Design review of a minibinder against a putative secreted protein

A tyrosine on the target's last helix stands at the center of this site, flanked by phenylalanines and isoleucines, with a cluster of positive charges to one side. The target is a putative secreted protein from Bilateria, possibly a single domain of it, and the binder has 89 residues in four helices. All structures and changes in binding described here are computed, not measured.

Target sequence: MLPVMYAICLDLRLLATRCEAGAPGPLLEKAAECLMGCFRVCAADNRSADKDTKRLGMLLLVNQLFKVYFRINKLHLCKPLIRAIESSSFRDHFPLAQQITYKYFSFIYKIIN

Starting binder: SSKKAKELLKKIIQSIMQNGVIFNPEKLLDKLQELAEKEGLSPEEMKKILKVLMKELIDAVVKRLKAKGESPELIEKIKKKMEKVMDEN

In silico complex, binder last:
């Protein structure tokens, strides 16, 4: 269920961030791995036209991954995430707040590169 | 653009995102998410908020470049690049 996944993923990132506020470490690395695993499950859902599709979870996970990758200095990993969202047919179906957050991180990625 | 300028910009933005006290974009985006879920912001309101966040980041980067003593020519070049990317969105 997407709402349960959202709550778990958010809590995981926030907890790892609090534990490693001074210096990024193994908890943020593991959080990124878990978030990426969830992203791959959502992206692999073949029910792309169904409103219950797990693909609706992709953008929230991308935004969480942006926040982790910026903290652990792995910005190069943002590019495949951007490509996945830009090629997605779900752009108009994602919540507006998630779209704005994505546009902000995409803007940061573009001005650095 | 030069490799040195890109690395300088990257370090400054990472510092703002990780260590910002007055302007912390990560926390502001989290609060925006909460507000949008509770009160339902319009697409027009969300676009305005995005532009404000982008402008605040540009201003913060320019301020830090000036504090580091970078040349006005480099600062203006970096500022114009950021504004161009902002306007393309």
């Amino acid at each position: 269920m997407l709402p349960v996944m959202y709550a778990i993923c958010l809590d995981l990132r926030l907890l790892a961030t609090r534990c490693e506020a001074g210096a990024p470490g193994p908890l943020l690395e593991k959080a990124a791995e878990c978030l990426m695993g969830c992203f791959r499950v959502c992206a692999a859902d073949n029910r792309s036209a169904d409103k219950d599709t797990k693909r609706l979870g992709m953008l929230l996970l991308v935004n969480q991954l942006f926040k982790v990758y910026f903290r652990i200095n792995k910005l190069h990993l943002c590019k495949p995430l951007i490509r996945a969202i830009e090629s997605s047919s779900f752009r108009d179906h994602f919540p507006l707040a998630q779209q704005i957050t994505y546009k902000y991180f995409s803007f940061i990625y573009k001005i650095i590169n | 653009s030069s490799k040195k300028a890109k690395e300088l910009l990257k370090k400054i933005i990472q510092s703002i995102m990780q260590n910002g006290v007055i302007f912390n974009p990560e926390k502001l985006l989290d609060k925006l998410q909460e507000l949008a879920e509770k009160e339902g912001l319009s697409p027009e309101e969300m676009k305005k908020i995005l532009k404000v966040l982008m402008k605040e980041l540009i201003d913060a980067v320019v301020k830090r470049l000036k504090a580091k003593g970078e040349s006005p020519e480099l600062i203006e070049k970096i500022k114009k690049k950021m504004e161009k990317v902002m306007d393309e969105n």

In the starting design, which is the first baseline, binder Pro25, Leu29, Leu50, Leu53 and Met54 surround that tyrosine, target Tyr104. Every mutation below is in the binder.

The first variant has serine in place of Gln14, which hydrogen-bonds to target Asn73, and glycine in place of Met54, which lies against target Tyr104 and Phe107. The pair is predicted to diminish binding greatly. No reliable bound arrangement emerges. Serine may be too short for the hydrogen bond, and glycine may leave a cavity and loosen helix 3, but their effects cannot be separated.

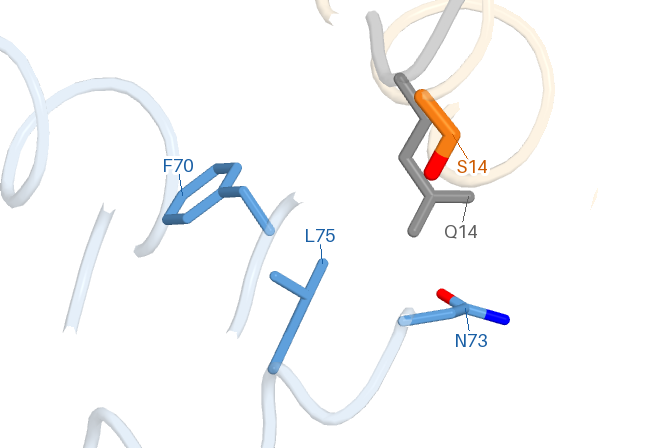
Serine (orange) in place of binder Gln14 (gray), with target Phe70, Asn73 and Leu75 in blue. Dashes in these pictures mark polar contacts in a single prediction; the text follows the consensus of the predictions, so the two can differ.

Next comes glutamine in place of Lys6, a helix 1 residue that grazes target Ile112 and Asn113. Predicted binding is essentially unchanged. Glutamine rests on target Ile112 and hydrogen-bonds to its backbone, perhaps merely replacing a bond to water.

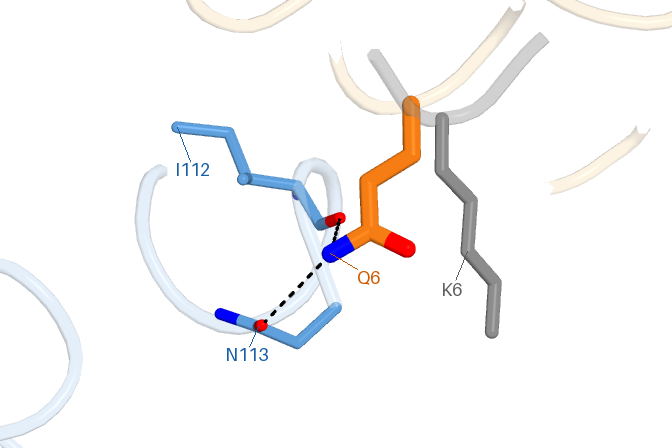
Glutamine in place of binder Lys6, with target Ile112 and Asn113.

Leucine in place of Lys10 changes a side chain that hydrogen-bonds to target Asn73 and touches target Leu75 and Ile112. The calculation has no clear preference. Leucine meets target Phe70 instead, as do binder Ile13 and Gln14, so new nonpolar contact may offset what is lost.

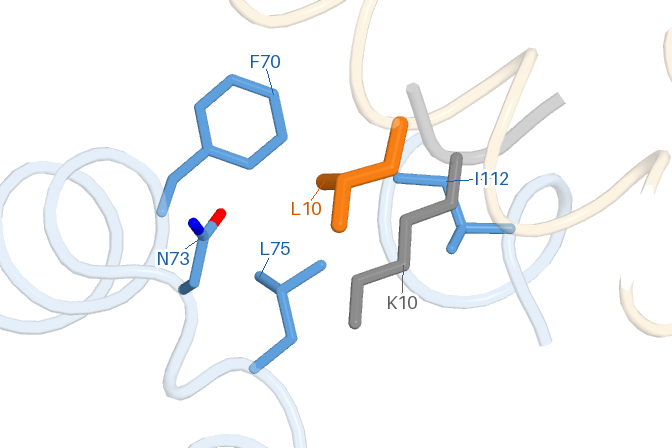
Leucine in place of binder Lys10, with target Phe70, Asn73, Leu75 and Ile112.

On helix 4, glutamine goes in place of Met82, which leans on target Ile111. This variant is inferior by the score. Glutamine contacts target Phe107, while binder Ile13 and Val85 lose target Ile111. A polar amide probably suits this greasy patch less well than methionine.

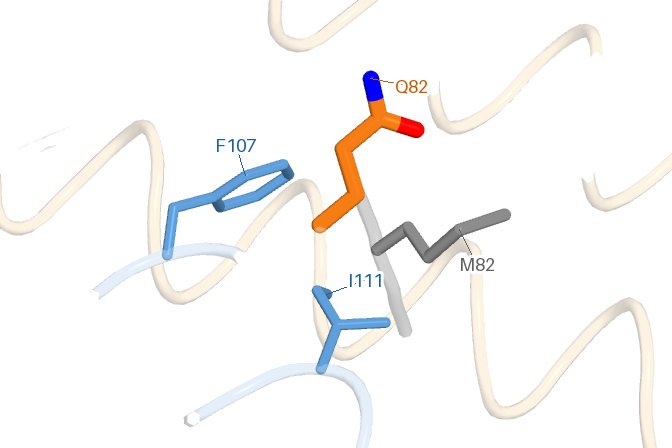
Glutamine in place of binder Met82, with target Phe107 and Ile111.

Methionine in place of Ala36 enlarges a helix 2 residue that just reaches target Ala97. The calculation disfavors it. Methionine covers target Leu96 and Ala97, but binder Leu29 leaves target Tyr104 and Phe105, and binder Asp30 loses its salt bridge to target Lys67. The added bulk may lever the helix away from the center of the site.

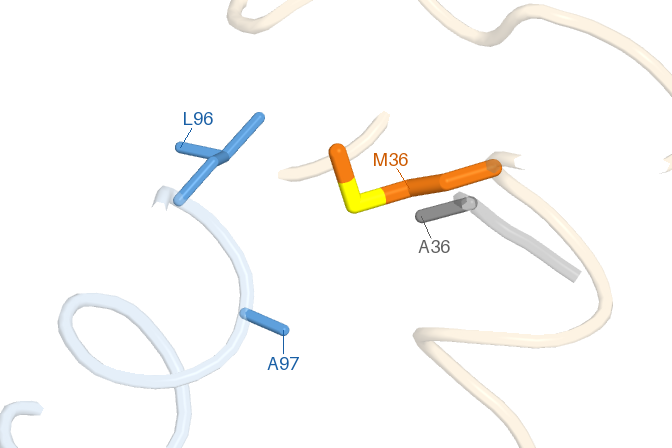
Methionine in place of binder Ala36, with target Leu96 and Ala97 and the old binder laid onto the new pose.

One turn earlier, methionine goes in place of Leu32, which skims target Ile100. This is predicted to boost binding, and the variant becomes the baseline. Methionine settles against target Ala97 and Ile100, probably because its longer, flexible chain reaches where branched leucine cannot. Elsewhere, binder Gln14 gains target Leu75, and binder Lys10 loses its bond to target Asn73.

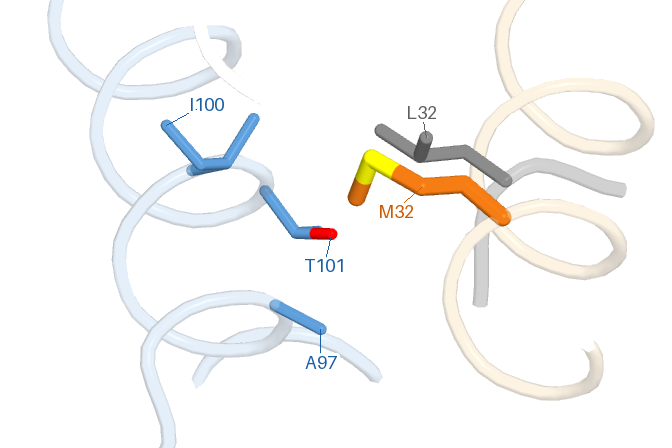
Methionine in place of binder Leu32, with target Ala97, Ile100 and Thr101.

A helix 3 variant combines serine in place of Met54, a neighbor of target Tyr104 and Phe107, with tryptophan in place of Leu57, which touches target Ile108. It is far inferior by the score, and the binder cannot be placed with confidence. Serine may strip nonpolar cover from the aromatic rings, tryptophan may crowd the interface, or both.

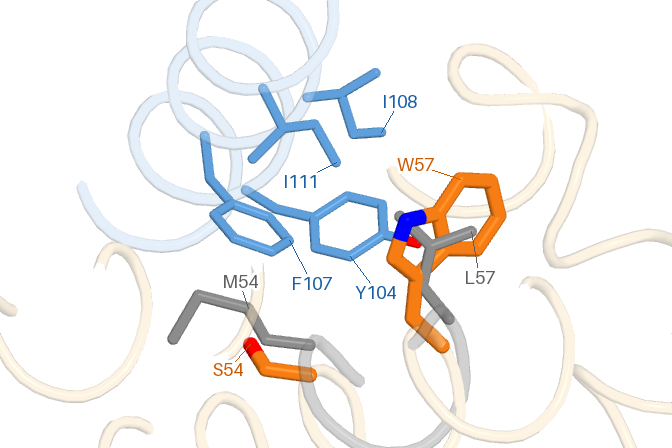
Serine in place of binder Met54 and tryptophan in place of Leu57, laid onto the earlier pose, with target Tyr104, Phe107, Ile108 and Ile111.

Glutamine in place of Lys6 returns, alongside glutamate in place of Gln33. In this baseline the lysine hydrogen-bonds to the backbone of target Asn113, and binder Gln33 brushes target Ala97 and Gln98. The calculation favors the pair, and both join Met32 in the baseline. Binder Gln6 bonds to the backbone of target Ile111, while binder Glu33 forms a salt bridge with target Lys67 and a hydrogen bond with target Thr101. Charge pairing is a plausible reason, given that Gln6 was neutral earlier, but Glu33 is not tested alone.

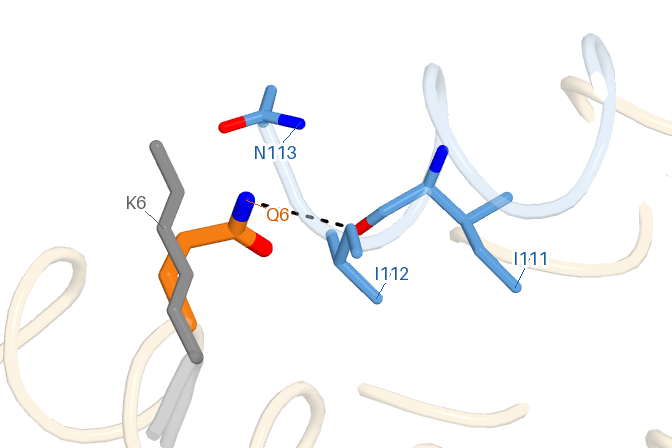
Glutamine in place of binder Lys6, with target Ile111, Ile112 and Asn113.

Aspartate in place of Pro43 alters the start of helix 3, where proline meets target Leu96. The variant is about level by the score. Aspartate keeps that contact, though binder Met46 loses target Ile100. Both proline and aspartate suit a helix's first turn, which may explain the tolerance.

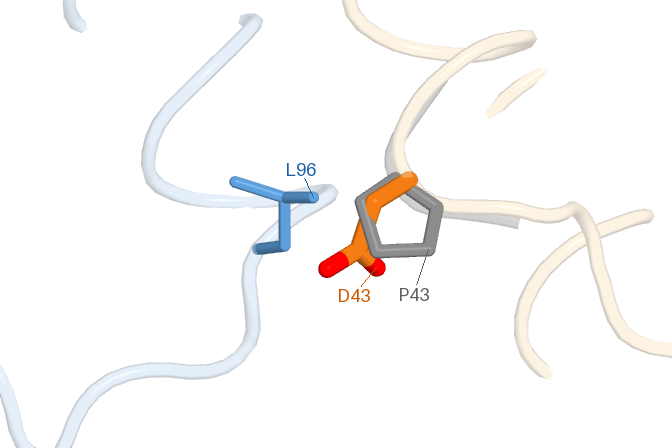
Aspartate in place of binder Pro43, with target Leu96.

Another variant has glycine in place of Asp87, which lacks a stable target contact, and methionine in place of Asn89, which grazes target Lys103. Predicted binding hardly moves. Glycine stays clear of the target, methionine lies on target Lys103 and Phe107, and binder Leu57 also reaches that ring. The chain end may be too mobile for these gains to matter.

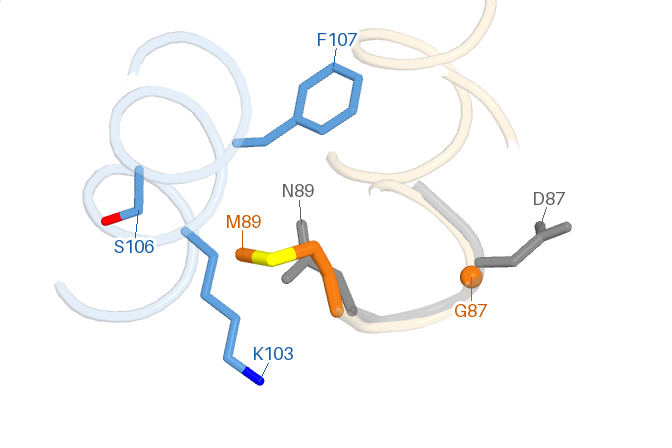
Glycine in place of binder Asp87 and methionine in place of Asn89, with target Lys103, Ser106 and Phe107.

Arginine in place of Lys47 changes a helix 3 residue in faint contact with target Ile100. It is neither favored nor disfavored. Arginine only skims target Leu96 and Ile100, which presumably offer its charge no partner.

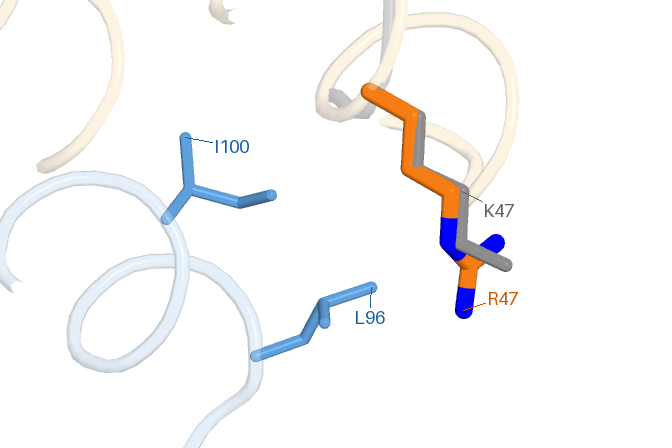
Arginine in place of binder Lys47, with target Leu96 and Ile100.

On helix 1, valine goes in place of Gln6, which bonds to the backbone of target Ile111, and lysine in place of Ile13, which sits against target Ile111 and Ile112. The calculation strongly disfavors this variant. Neither new residue holds a target contact, and binder Leu9, Lys10 and Gln14 lose contacts too. The cost of burying a charge among isoleucines may push the helix away, although valine could also contribute.

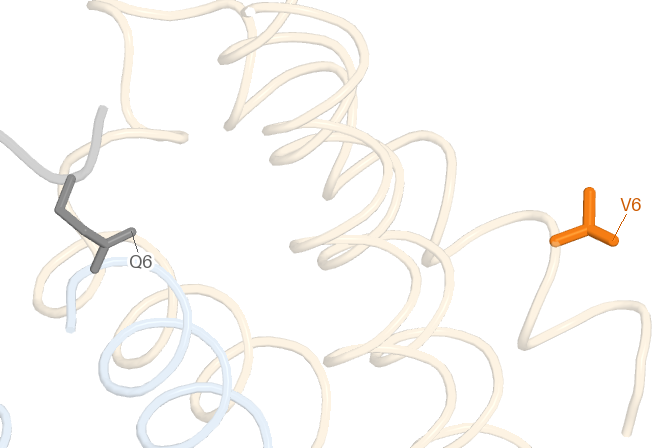
Valine in place of binder Gln6, with the old binder laid onto the new pose and no target residue near enough to draw.

Arginine in place of Phe23, a loop residue at the fringe of target Tyr104, is paired with methionine in place of Asn89, which lightly touches target Lys103. The two leave predicted binding about where it was. Arginine makes no lasting target contact, methionine again finds target Lys103 and Phe107, and binder Gln6 loses its backbone bond. These changes may all be too peripheral to count.

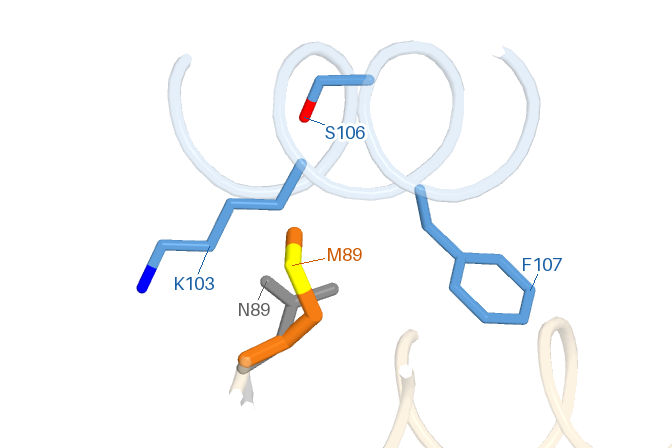
Methionine in place of binder Asn89, with target Lys103, Ser106 and Phe107.

Helix 3 next receives methionine in place of Leu50 and valine in place of Leu53. Both leucines press on target Tyr104, and Leu50 also meets target Ile100 and Lys103. Together the mutations are predicted to diminish binding sharply. Methionine loses the tyrosine while keeping its other partners, and valine still touches the ring. A looser fit around the tyrosine, or valine's weaker preference for helices, could be responsible, so neither mutation can be singled out.

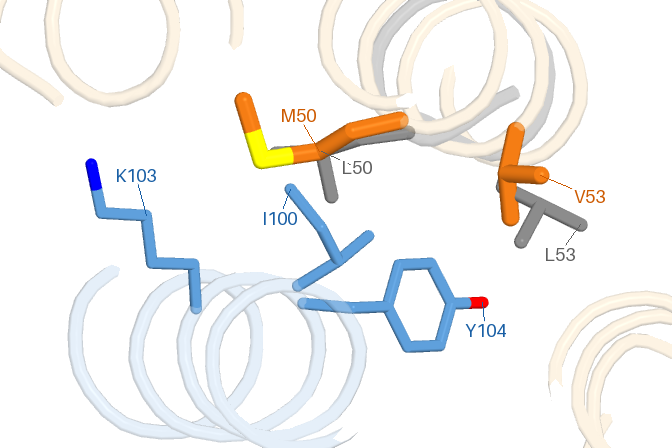
Methionine in place of binder Leu50 and valine in place of Leu53, with target Ile100, Lys103 and Tyr104.

Methionine in place of Phe23 revisits the loop's glancing contact with target Tyr104. By the score, it roughly ties the baseline. Methionine does not engage the target, and the bond to the backbone of target Ile111 passes from binder Gln6 to binder Lys81, possibly an even trade.

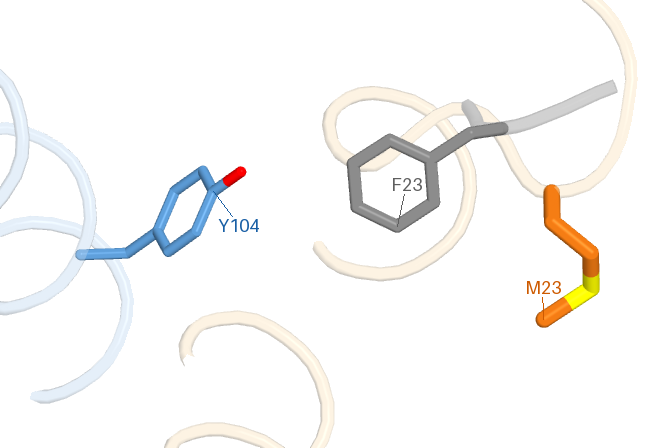
Methionine in place of binder Phe23, with target Tyr104.

Arginine in place of Phe23 is also tried alone, removing the same ring from the edge of target Tyr104. The calculation is indifferent. Arginine finds no steady target partner, which suggests that this position adds little to the interface.

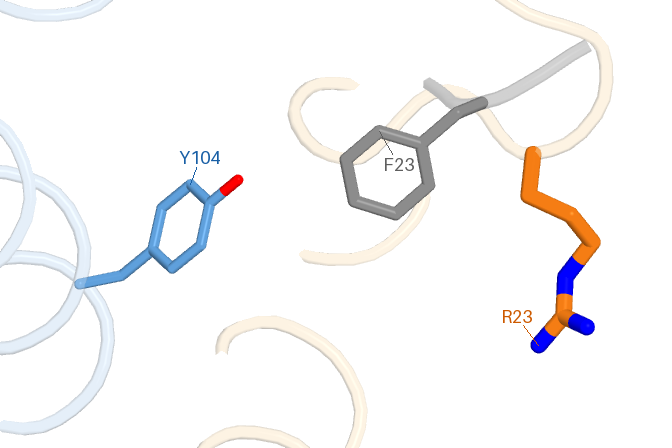
Arginine in place of binder Phe23, with target Tyr104.

The best design overall has glutamine in place of Lys6, methionine in place of Leu32 and glutamate in place of Gln33. It is far superior to the start by the score, and its interface is predicted with confidence.

Final binder: SSKKAQELLKKIIQSIMQNGVIFNPEKLLDKMEELAEKEGLSPEEMKKILKVLMKELIDAVVKRLKAKGESPELIEKIKKKMEKVMDEN

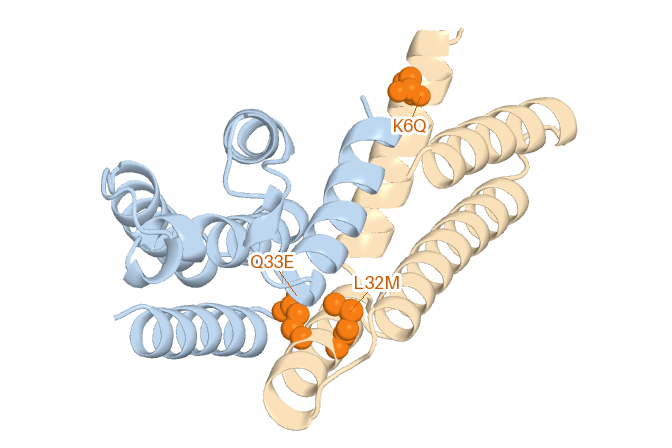
The final complex, with the target in pale blue, the binder in pale orange and the mutated side chains as orange spheres.

The predictions favor a binder that wraps the target's last helix in closely fitting nonpolar side chains. Binder Pro25, Leu29, Leu50 and Leu53 enclose target Tyr104, while binder Met54, Ile58, Val85 and Met86 cover target Phe107. Binder Met17 and Leu57 meet target Ile108, and binder Leu9, Ile13 and Met82 hold target Ile111. At binder position 32, methionine is preferred to leucine beside target Ala97 and Ile100.

Around that core, the favored design presents acids at positions 26, 30 and 33 to the basic cluster of target Arg13, Lys67 and Arg71, and keeps binder Gln14 bonded to target Asn73. The substitutions tried at binder positions 10, 23, 43, 47, 87 and 89 make little predicted difference, even when they add contacts.

The calculations argue against bulk at binder position 36 and a polar side chain at 82. On the less direct evidence of paired mutations, they also discourage a charge at 13, a small residue at 54, a large ring at 57, and even conservative replacement of the leucines at 50 and 53.